# An Antibody Fv Against the Ribonuclease P Protein

The target, the ribonuclease P protein component of a Verrucomicrobiota bacterium: MPAEERERYRFPKACRLSRSIEFQLVRQAGKAWTGRHLVLAVLVRADTDRPHLGIVTTRKVGTAVIRNRIRRRIREIFRLHQFELISGIWLVTIARMSAATARFKDLERDWLRLAERASILARS

The starting Fv: VH: EVQLVESGGGLVKPGGSLRLSCAASGFTFSDYAMHWVRQTPEKRLEWVATITANGDSTYFPDSVKGRFTISRDNAKNSLYLQMNSLRAEDTAVYYCARDLIGIANLITLEMDVWGQGTTVTVSS VL: DIVMTQTPLSLSVTPGQPASISCKSSQRLVDKDGFNPLNWYLQKPGQSPQLLIYYASNRYSGVPDRFSGSGSGTDFTLKISRVEAEDVGVYYCMQYLQLPPTFGGGTKVEIK

The predicted pose of the binder on its target:
Amino acid sequence: MPAEERERYRFPKACRLSRSIEFQLVRQAGKAWTGRHLVLAVLVRADTDRPHLGIVTTRKVGTAVIRNRIRRRIREIFRLHQFELISGIWLVTIARMSAATARFKDLERDWLRLAERASILARS
Amino acid sequence: EVQLVESGGGLVKPGGSLRLSCAASGFTFSDYAMHWVRQTPEKRLEWVATITANGDSTYFPDSVKGRFTISRDNAKNSLYLQMNSLRAEDTAVYYCARDLIGIANLITLEMDVWGQGTTVTVSS
Amino acid sequence: DIVMTQTPLSLSVTPGQPASISCKSSQRLVDKDGFNPLNWYLQKPGQSPQLLIYYASNRYSGVPDRFSGSGSGTDFTLKISRVEAEDVGVYYCMQYLQLPPTFGGGTKVEIK
Repeated sequence: MPAEERERYRFPKACRLSRSIEFQLVRQAGKAWTGRHLVLAVLVRADTDRPHLGIVTTRKVGTAVIRNRIRRRIREIFRLHQFELISGIWLVTIARMSAATARFKDLERDWLRLAERASILARS
Repeated sequence: EVQLVESGGGLVKPGGSLRLSCAASGFTFSDYAMHWVRQTPEKRLEWVATITANGDSTYFPDSVKGRFTISRDNAKNSLYLQMNSLRAEDTAVYYCARDLIGIANLITLEMDVWGQGTTVTVSS
Repeated sequence: DIVMTQTPLSLSVTPGQPASISCKSSQRLVDKDGFNPLNWYLQKPGQSPQLLIYYASNRYSGVPDRFSGSGSGTDFTLKISRVEAEDVGVYYCMQYLQLPPTFGGGTKVEIK
């Protein structure tokens, strides 16, 4: 995908999961896959036409500075790859403790592998 | 403080039954898959049972399948192990343990919180 | 079932010296993503097991960096770079590639 299309097609705030009930729904009714650095949990939503992203970083992962950095990197991964995802999903990415020291490329590779396992990539 | 406390162990004759309990506190019990792991008198560790967070799936090794039942009461923050047709080789300290990631009925088998254990002795 | 073999059965270590514990599996521990699903646990005297390492090399929260896990395929190692008095206990590896998850027989670490 050309860089200017990715830059222009932003990650709108409406596509972010932020309410506790939204995370609870994914937590209780979704399906999840584990990687080295990340866990990816997916809930199918008939009432949305775009992927929605939630991010979980617990205090076990690190300081507030470290957790904020991880969240920014996960948002960037989602922003870069959101057009590769099927529609109608809520997607929660959970940082594991090793995410604190992982390189961006390793996080991205883990995320994409998990998305493939979850069958949420639009191209087979 | 995250805590698991087992109870219900004791002395029982071969062929008898025993019900173990595990009381959870300090975390949202209903989010986590739970396990039973036993430690034999020879200090060997053996996985005994797993139950998903919502209780819809259970798993056992062949050595206890058909004799043991795992259940949970999420309203009471309690995990149970019903042990029937007990044998001498079931003699062990029984631990309950929490699965590391509490989301989407995920089972990682990475057990981060363990109780103190309860002793079951099966002898004639 | 996958058999996990630990060596040595026990070791005595002078405080401050390194220790190395081996864990071998009866078949390759590689999942479909290329990772090695192997835990290390420590059971201190009179306590229940505690998680040290998951996925062969990832330290659990609060585990000191003197503990490191390595290995792939069938051969795995837990190293303690400088043994301290609080590291005394029995160390167990556990594979979780497939059900049933299975533990090694344990390695007892003592201070000389």

The site has a hydrophobic patch on the target's strands, including Val39, Ala41 and Ile94, and many basic residues, including Arg27, Arg36, Lys60, Arg96 and Arg117. Binder residues are marked HC or LC for heavy or light chain, and unmarked residues belong to the target. Numbering is sequential along each chain.

All structures and binding outcomes here are computed predictions, and none comes from a laboratory measurement. Each round mutates the running best, which is initially the starting Fv.

## CDR-H3 and the strand surface

Round 1. What happens when HC I103Y and HC L106G enlarge one CDR-H3 side chain and remove another?

Result: The variant is expected to be a weaker binder, so the starting Fv stays. There, HC Ile103 rests against Arg27, Ala41 and Ile94, while HC Leu106 covers Ala32 and Thr34. The variant cannot be placed reliably on the target, so its contacts are unknown. A hydroxyl may suit the nonpolar patch poorly, and glycine gives up side-chain packing, but neither mutation can be blamed alone.

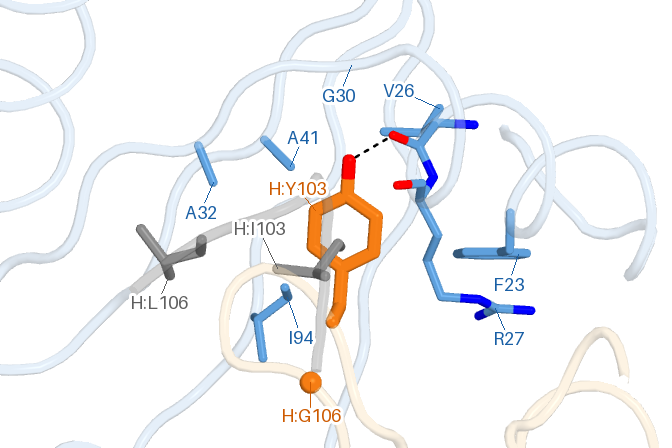
HC I103Y and HC L106G near Arg27, Ala32, Ala41 and Ile94, with old side chains gray, new ones orange and target residues blue. In every panel, a dashed line is a polar contact in that particular model; the text counts only contacts that most of the models share.

Round 2. How about two amides, HC L106N in CDR-H3 and LC S57Q in CDR-L2?

Result: A weaker binder is expected, and both are dropped. HC Leu106 offers Ala32 and Thr34 a nonpolar surface, whereas LC Ser57 only grazes Arg36. Losing the leucine's packing could explain the decline, but the mutations come together and the modelled complex is too uncertain to say.

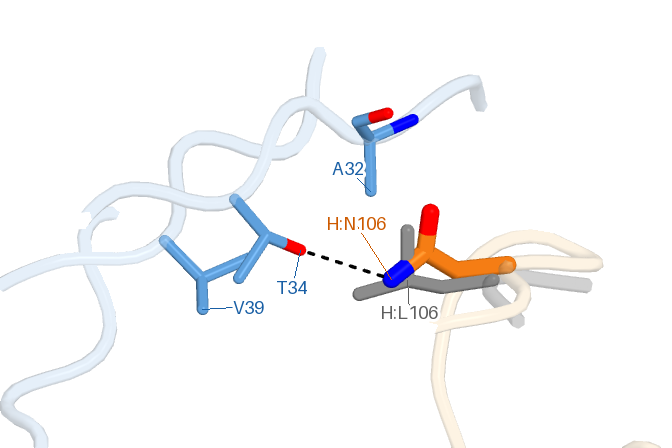
HC L106N beside Ala32, Thr34 and Val39.

Round 3. What does HC A104W do in the same heavy-chain loop?

Result: This design is also expected to be a weaker binder and is set aside. HC Ala104 makes a backbone-to-backbone hydrogen bond with Arg27 and lies against Gly30 and Lys31. Such a close approach may leave little room for an indole ring, though there is no dependable model of the tryptophan's contacts.

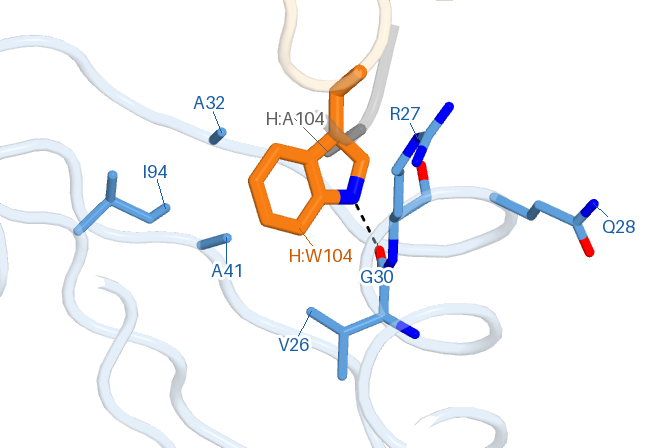
HC A104W with Arg27, Gln28 and Gly30 nearby.

## The loops around Arg36, Arg27 and Arg96

Round 4. What follows from pairing HC D56G in CDR-H2 with LC F35N in CDR-L1?

Result: The pair is expected to give a much stronger binder, which becomes the running best. LC Phe35 leans on Arg36, whereas LC Asn35 hydrogen-bonds to it, and LC Ser57 and LC Asn58 gain hydrogen bonds to the same arginine. A guanidinium group has several donors, so small polar partners suit it. HC position 56 has no consistent target contact before or after. That makes the light-chain network the likelier explanation, although the mutations are not tested separately.

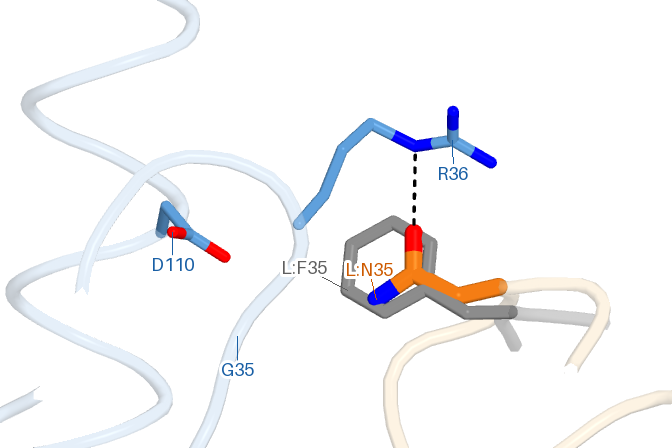
LC F35N next to Gly35, Arg36 and Asp110.

Round 5. How does an aromatic ring compare with a charge in CDR-H1, through HC D31Y?

Result: Predicted binding is about the same, and the running best keeps its aspartate. HC Asp31 both touches Arg27 and forms a salt bridge with it. Tyrosine keeps the contact without the bridge, while LC Tyr54 gains a hydrogen bond to the Met97 backbone. This salt bridge seems replaceable, or its loss is offset.

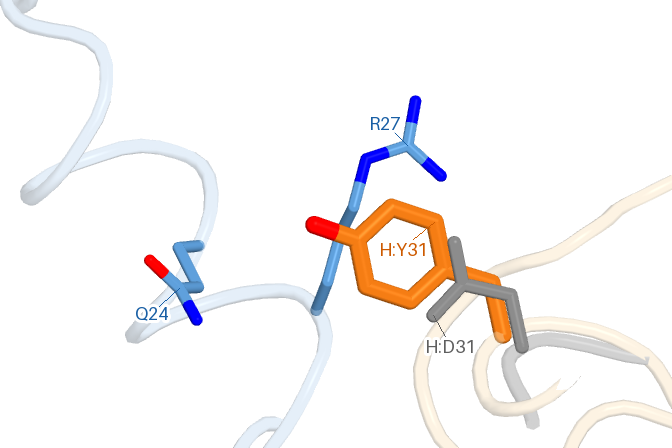
HC D31Y alongside Gln24 and Arg27.

Round 6. What is the effect of a smaller, polar side chain in CDR-H3, HC L100S?

Result: We expect a stronger binder, and the mutation is carried forward. HC Leu100 only brushes Arg96, and the serine has similarly faint contact with Lys60 and Arg96. Elsewhere, LC Tyr54 settles against Met97. These contacts do not clearly explain the gain, though serine may suit the charged surroundings better.

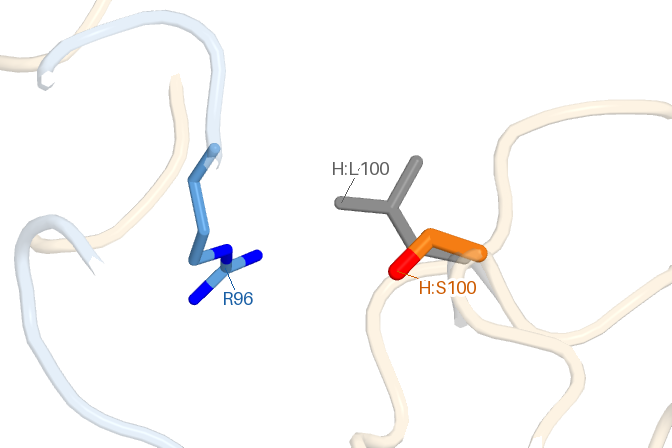
HC L100S near Arg96.

## The light-chain loops and the edge of CDR-H3

Round 7. What if two polar residues turn hydrophobic, with LC D33V in CDR-L1 and LC N58I in CDR-L2?

Result: The expectation is a weaker binder, so neither is kept. Valine preserves LC Asp33's packing and backbone hydrogen bond with Arg113 but loses its salt bridge to Arg117. Isoleucine touches Arg36 and Ser98 without LC Asn58's hydrogen bonds to Arg36. The salt bridge from HC Asp112 to Lys60 also disappears, as do hydrogen bonds from LC Tyr54 to Ser98 and LC Tyr55 to Arg36. Either mutation could contribute to this thinning of polar contacts.

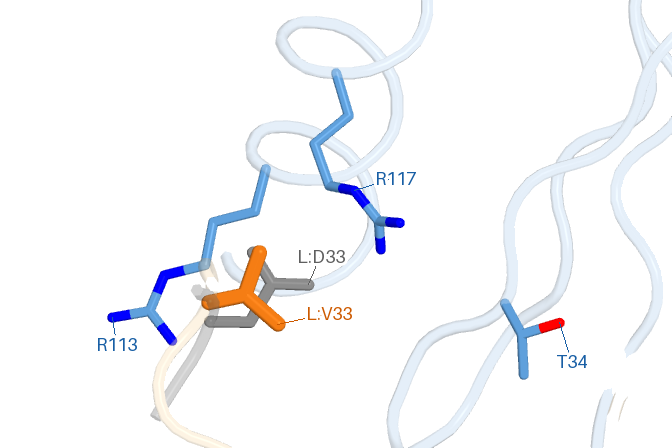
LC D33V with Thr34, Arg113 and Arg117.

Round 8. How do the more conservative LC L29I and LC D33N fare in CDR-L1?

Result: Together they are expected to make a weaker binder, and the running best stands. Neither residue at LC position 29 holds a target contact. LC Asn33 retains the interactions with Arg113, but the salt bridge to Arg117 becomes a hydrogen bond. Since asparagine is nearly aspartate's shape, the missing charge is the likely cost, although an indirect effect of LC L29I remains possible.

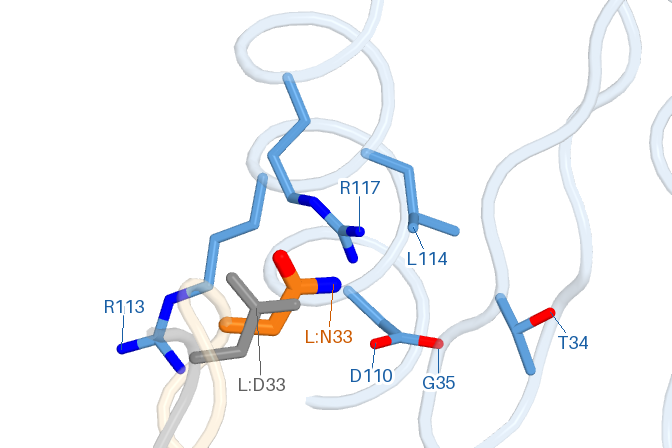
LC D33N among Thr34, Asp110, Arg113 and Arg117.

Round 9. What does HC N105W change in CDR-H3?

Result: It is expected to produce a much weaker binder and is discarded. HC Asn105 only skims Arg27 and Gln28. Tryptophan reaches Lys31, but HC Ala104 loses its packing against Gly30 and Lys31, as does LC Asp33 against Arg113. The large ring appears to make its own contact by displacing its neighbour.

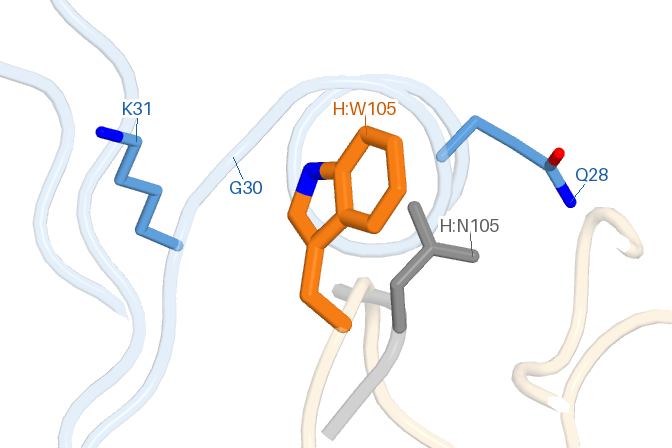
HC N105W beside Gln28, Gly30 and Lys31.

Round 10. What comes of combining HC L106V with LC D33Y?

Result: A much weaker binder is expected, leaving the running best unchanged. HC Val106 touches Ala32 as the leucine does. LC Tyr33 lies against Arg117 and hydrogen-bonds to it, but the salt bridge and the Arg113 contacts are gone. HC Ala104 also loses Gly30, while LC Ser61 gains a hydrogen bond to the Lys60 backbone. Every replacement of LC Asp33 so far accompanies a decline, suggesting that its charge matters, though each comes with a second mutation.

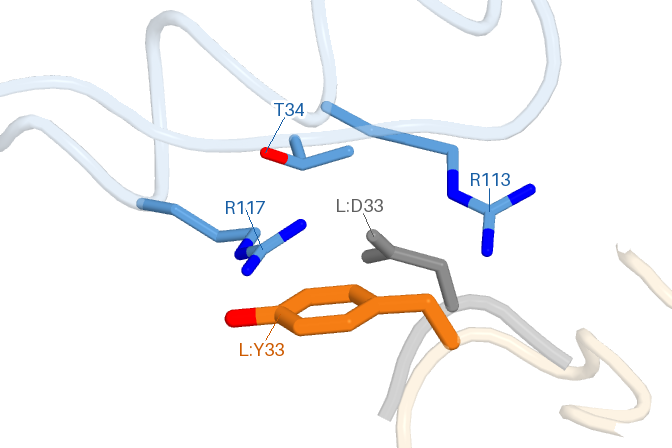
LC D33Y near Thr34, Arg113 and Arg117.

Round 11. Does removing a positive charge from CDR-L2, through LC R59G, matter against this basic site?

Result: The variant is expected to bind about equally well and is not adopted. Arginine and glycine alike make only glancing contact with Met97, so the position probably contributes little to the interface.

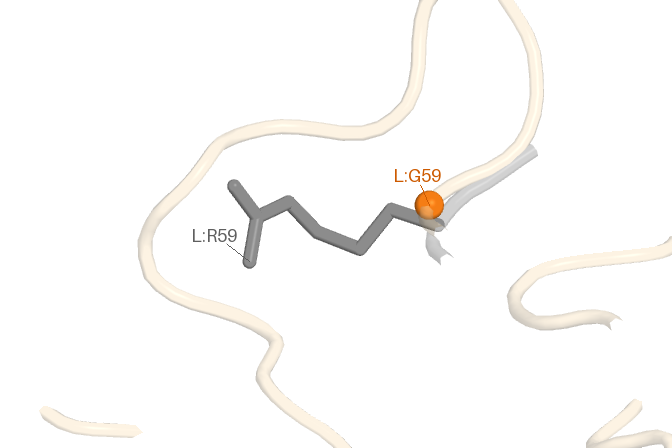
LC R59G, with no target residue close enough to draw.

## The tip of CDR-H3

Round 12. How does the hydrophobic patch respond to HC I103F?

Result: This design is expected to be a stronger binder and takes over as the running best. Phenylalanine keeps the isoleucine's contacts with Arg27, Ala41 and Ile94 and extends to Val26 and Val92, apparently filling the patch more completely. The tyrosine variant in round 1 may differ because of its hydroxyl, the accompanying HC L106G or the earlier background.

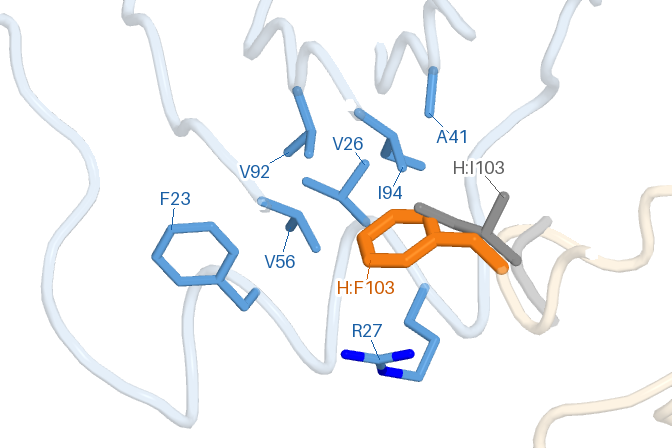
HC I103F amid Val26, Arg27, Ala41, Val92 and Ile94.

Round 13. What about an aromatic ring next door, with HC A104Y?

Result: Here we expect a much weaker binder, so alanine stays. Tyrosine lies against Arg27 and Gln28, giving up alanine's backbone hydrogen bond to Arg27 and its fit against Gly30 and Lys31. Some contacts appear, including HC Ile101 with Arg96 and HC Phe103 with Ala32, but HC Phe103 loses Val92 and HC Asp31 no longer rests on Arg27. Taken with round 3, this suggests that bulk here shifts the loop out of place.

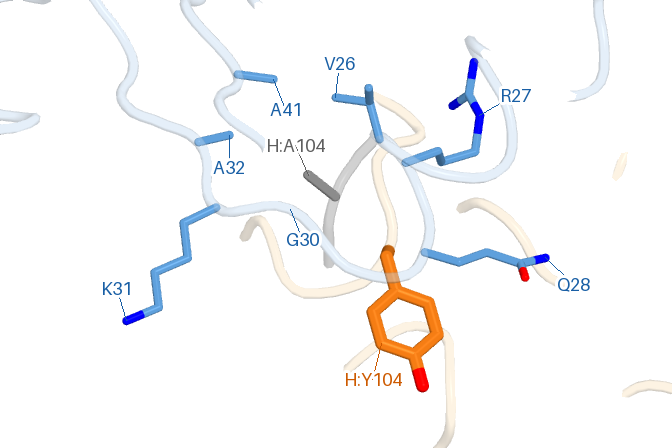
HC A104Y with Arg27, Gln28, Gly30 and Lys31.

Round 14. How does HC N105L, a nonpolar replacement of similar size, perform?

Result: It is expected to be a weaker binder than the running best and is not kept. In that design, HC Asn105 hydrogen-bonds to the Gln28 backbone. Leucine's side chain cannot, and it scarcely meets Arg27 and Gln28. Farther away, LC Asp33 shifts its packing from Arg113 to Arg117, and LC Tyr55 picks up Thr34. With tryptophan also disfavored, a small polar residue seems to suit this position.

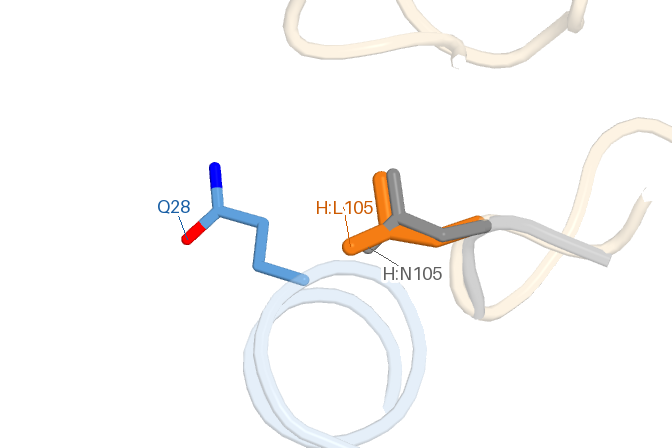
HC N105L next to Gln28.

## The whole interface

The overall best is the round 12 design, carrying HC D56G, HC L100S, HC I103F and LC F35N. It is expected to be a much stronger binder than the starting Fv, and its interface is modelled with confidence.

Its sequence: VH: EVQLVESGGGLVKPGGSLRLSCAASGFTFSDYAMHWVRQTPEKRLEWVATITANGGSTYFPDSVKGRFTISRDNAKNSLYLQMNSLRAEDTAVYYCARDSIGFANLITLEMDVWGQGTTVTVSS VL: DIVMTQTPLSLSVTPGQPASISCKSSQRLVDKDGNNPLNWYLQKPGQSPQLLIYYASNRYSGVPDRFSGSGSGTDFTLKISRVEAEDVGVYYCMQYLQLPPTFGGGTKVEIK

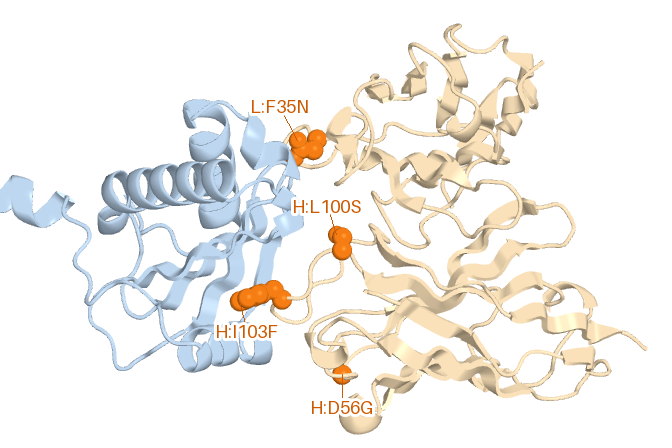
The final complex, with the target pale blue, the binder pale orange and side chains that differ from the start as orange spheres.

So what does this target want? The predictions favor a hydrophobic CDR-H3 surface, with HC Phe103 filling the patch around Val26, Ala41, Val92 and Ile94, flanked by HC Ile101 on Val39 and HC Leu106 on Ala32. They favor a small residue at HC position 104, where the backbone meets Arg27, and asparagine at HC position 105.

Around this core, the preferred design meets basic residues with acidic or polar partners. LC Asp33 pairs with Arg117, while LC Asn35, LC Ser57 and LC Asn58 hydrogen-bond to Arg36. HC Glu110 and HC Asp112 bridge to Arg96 and Lys60, although no round varies them. Serine is preferred to leucine at HC position 100.

The predictions argue against large rings at HC positions 104 and 105, and against leucine at the latter. On the less direct evidence of paired mutations, they also discourage removing the charge of LC Asp33, the hydrogen bonds of LC Asn58 or the nonpolar bulk of HC Leu106.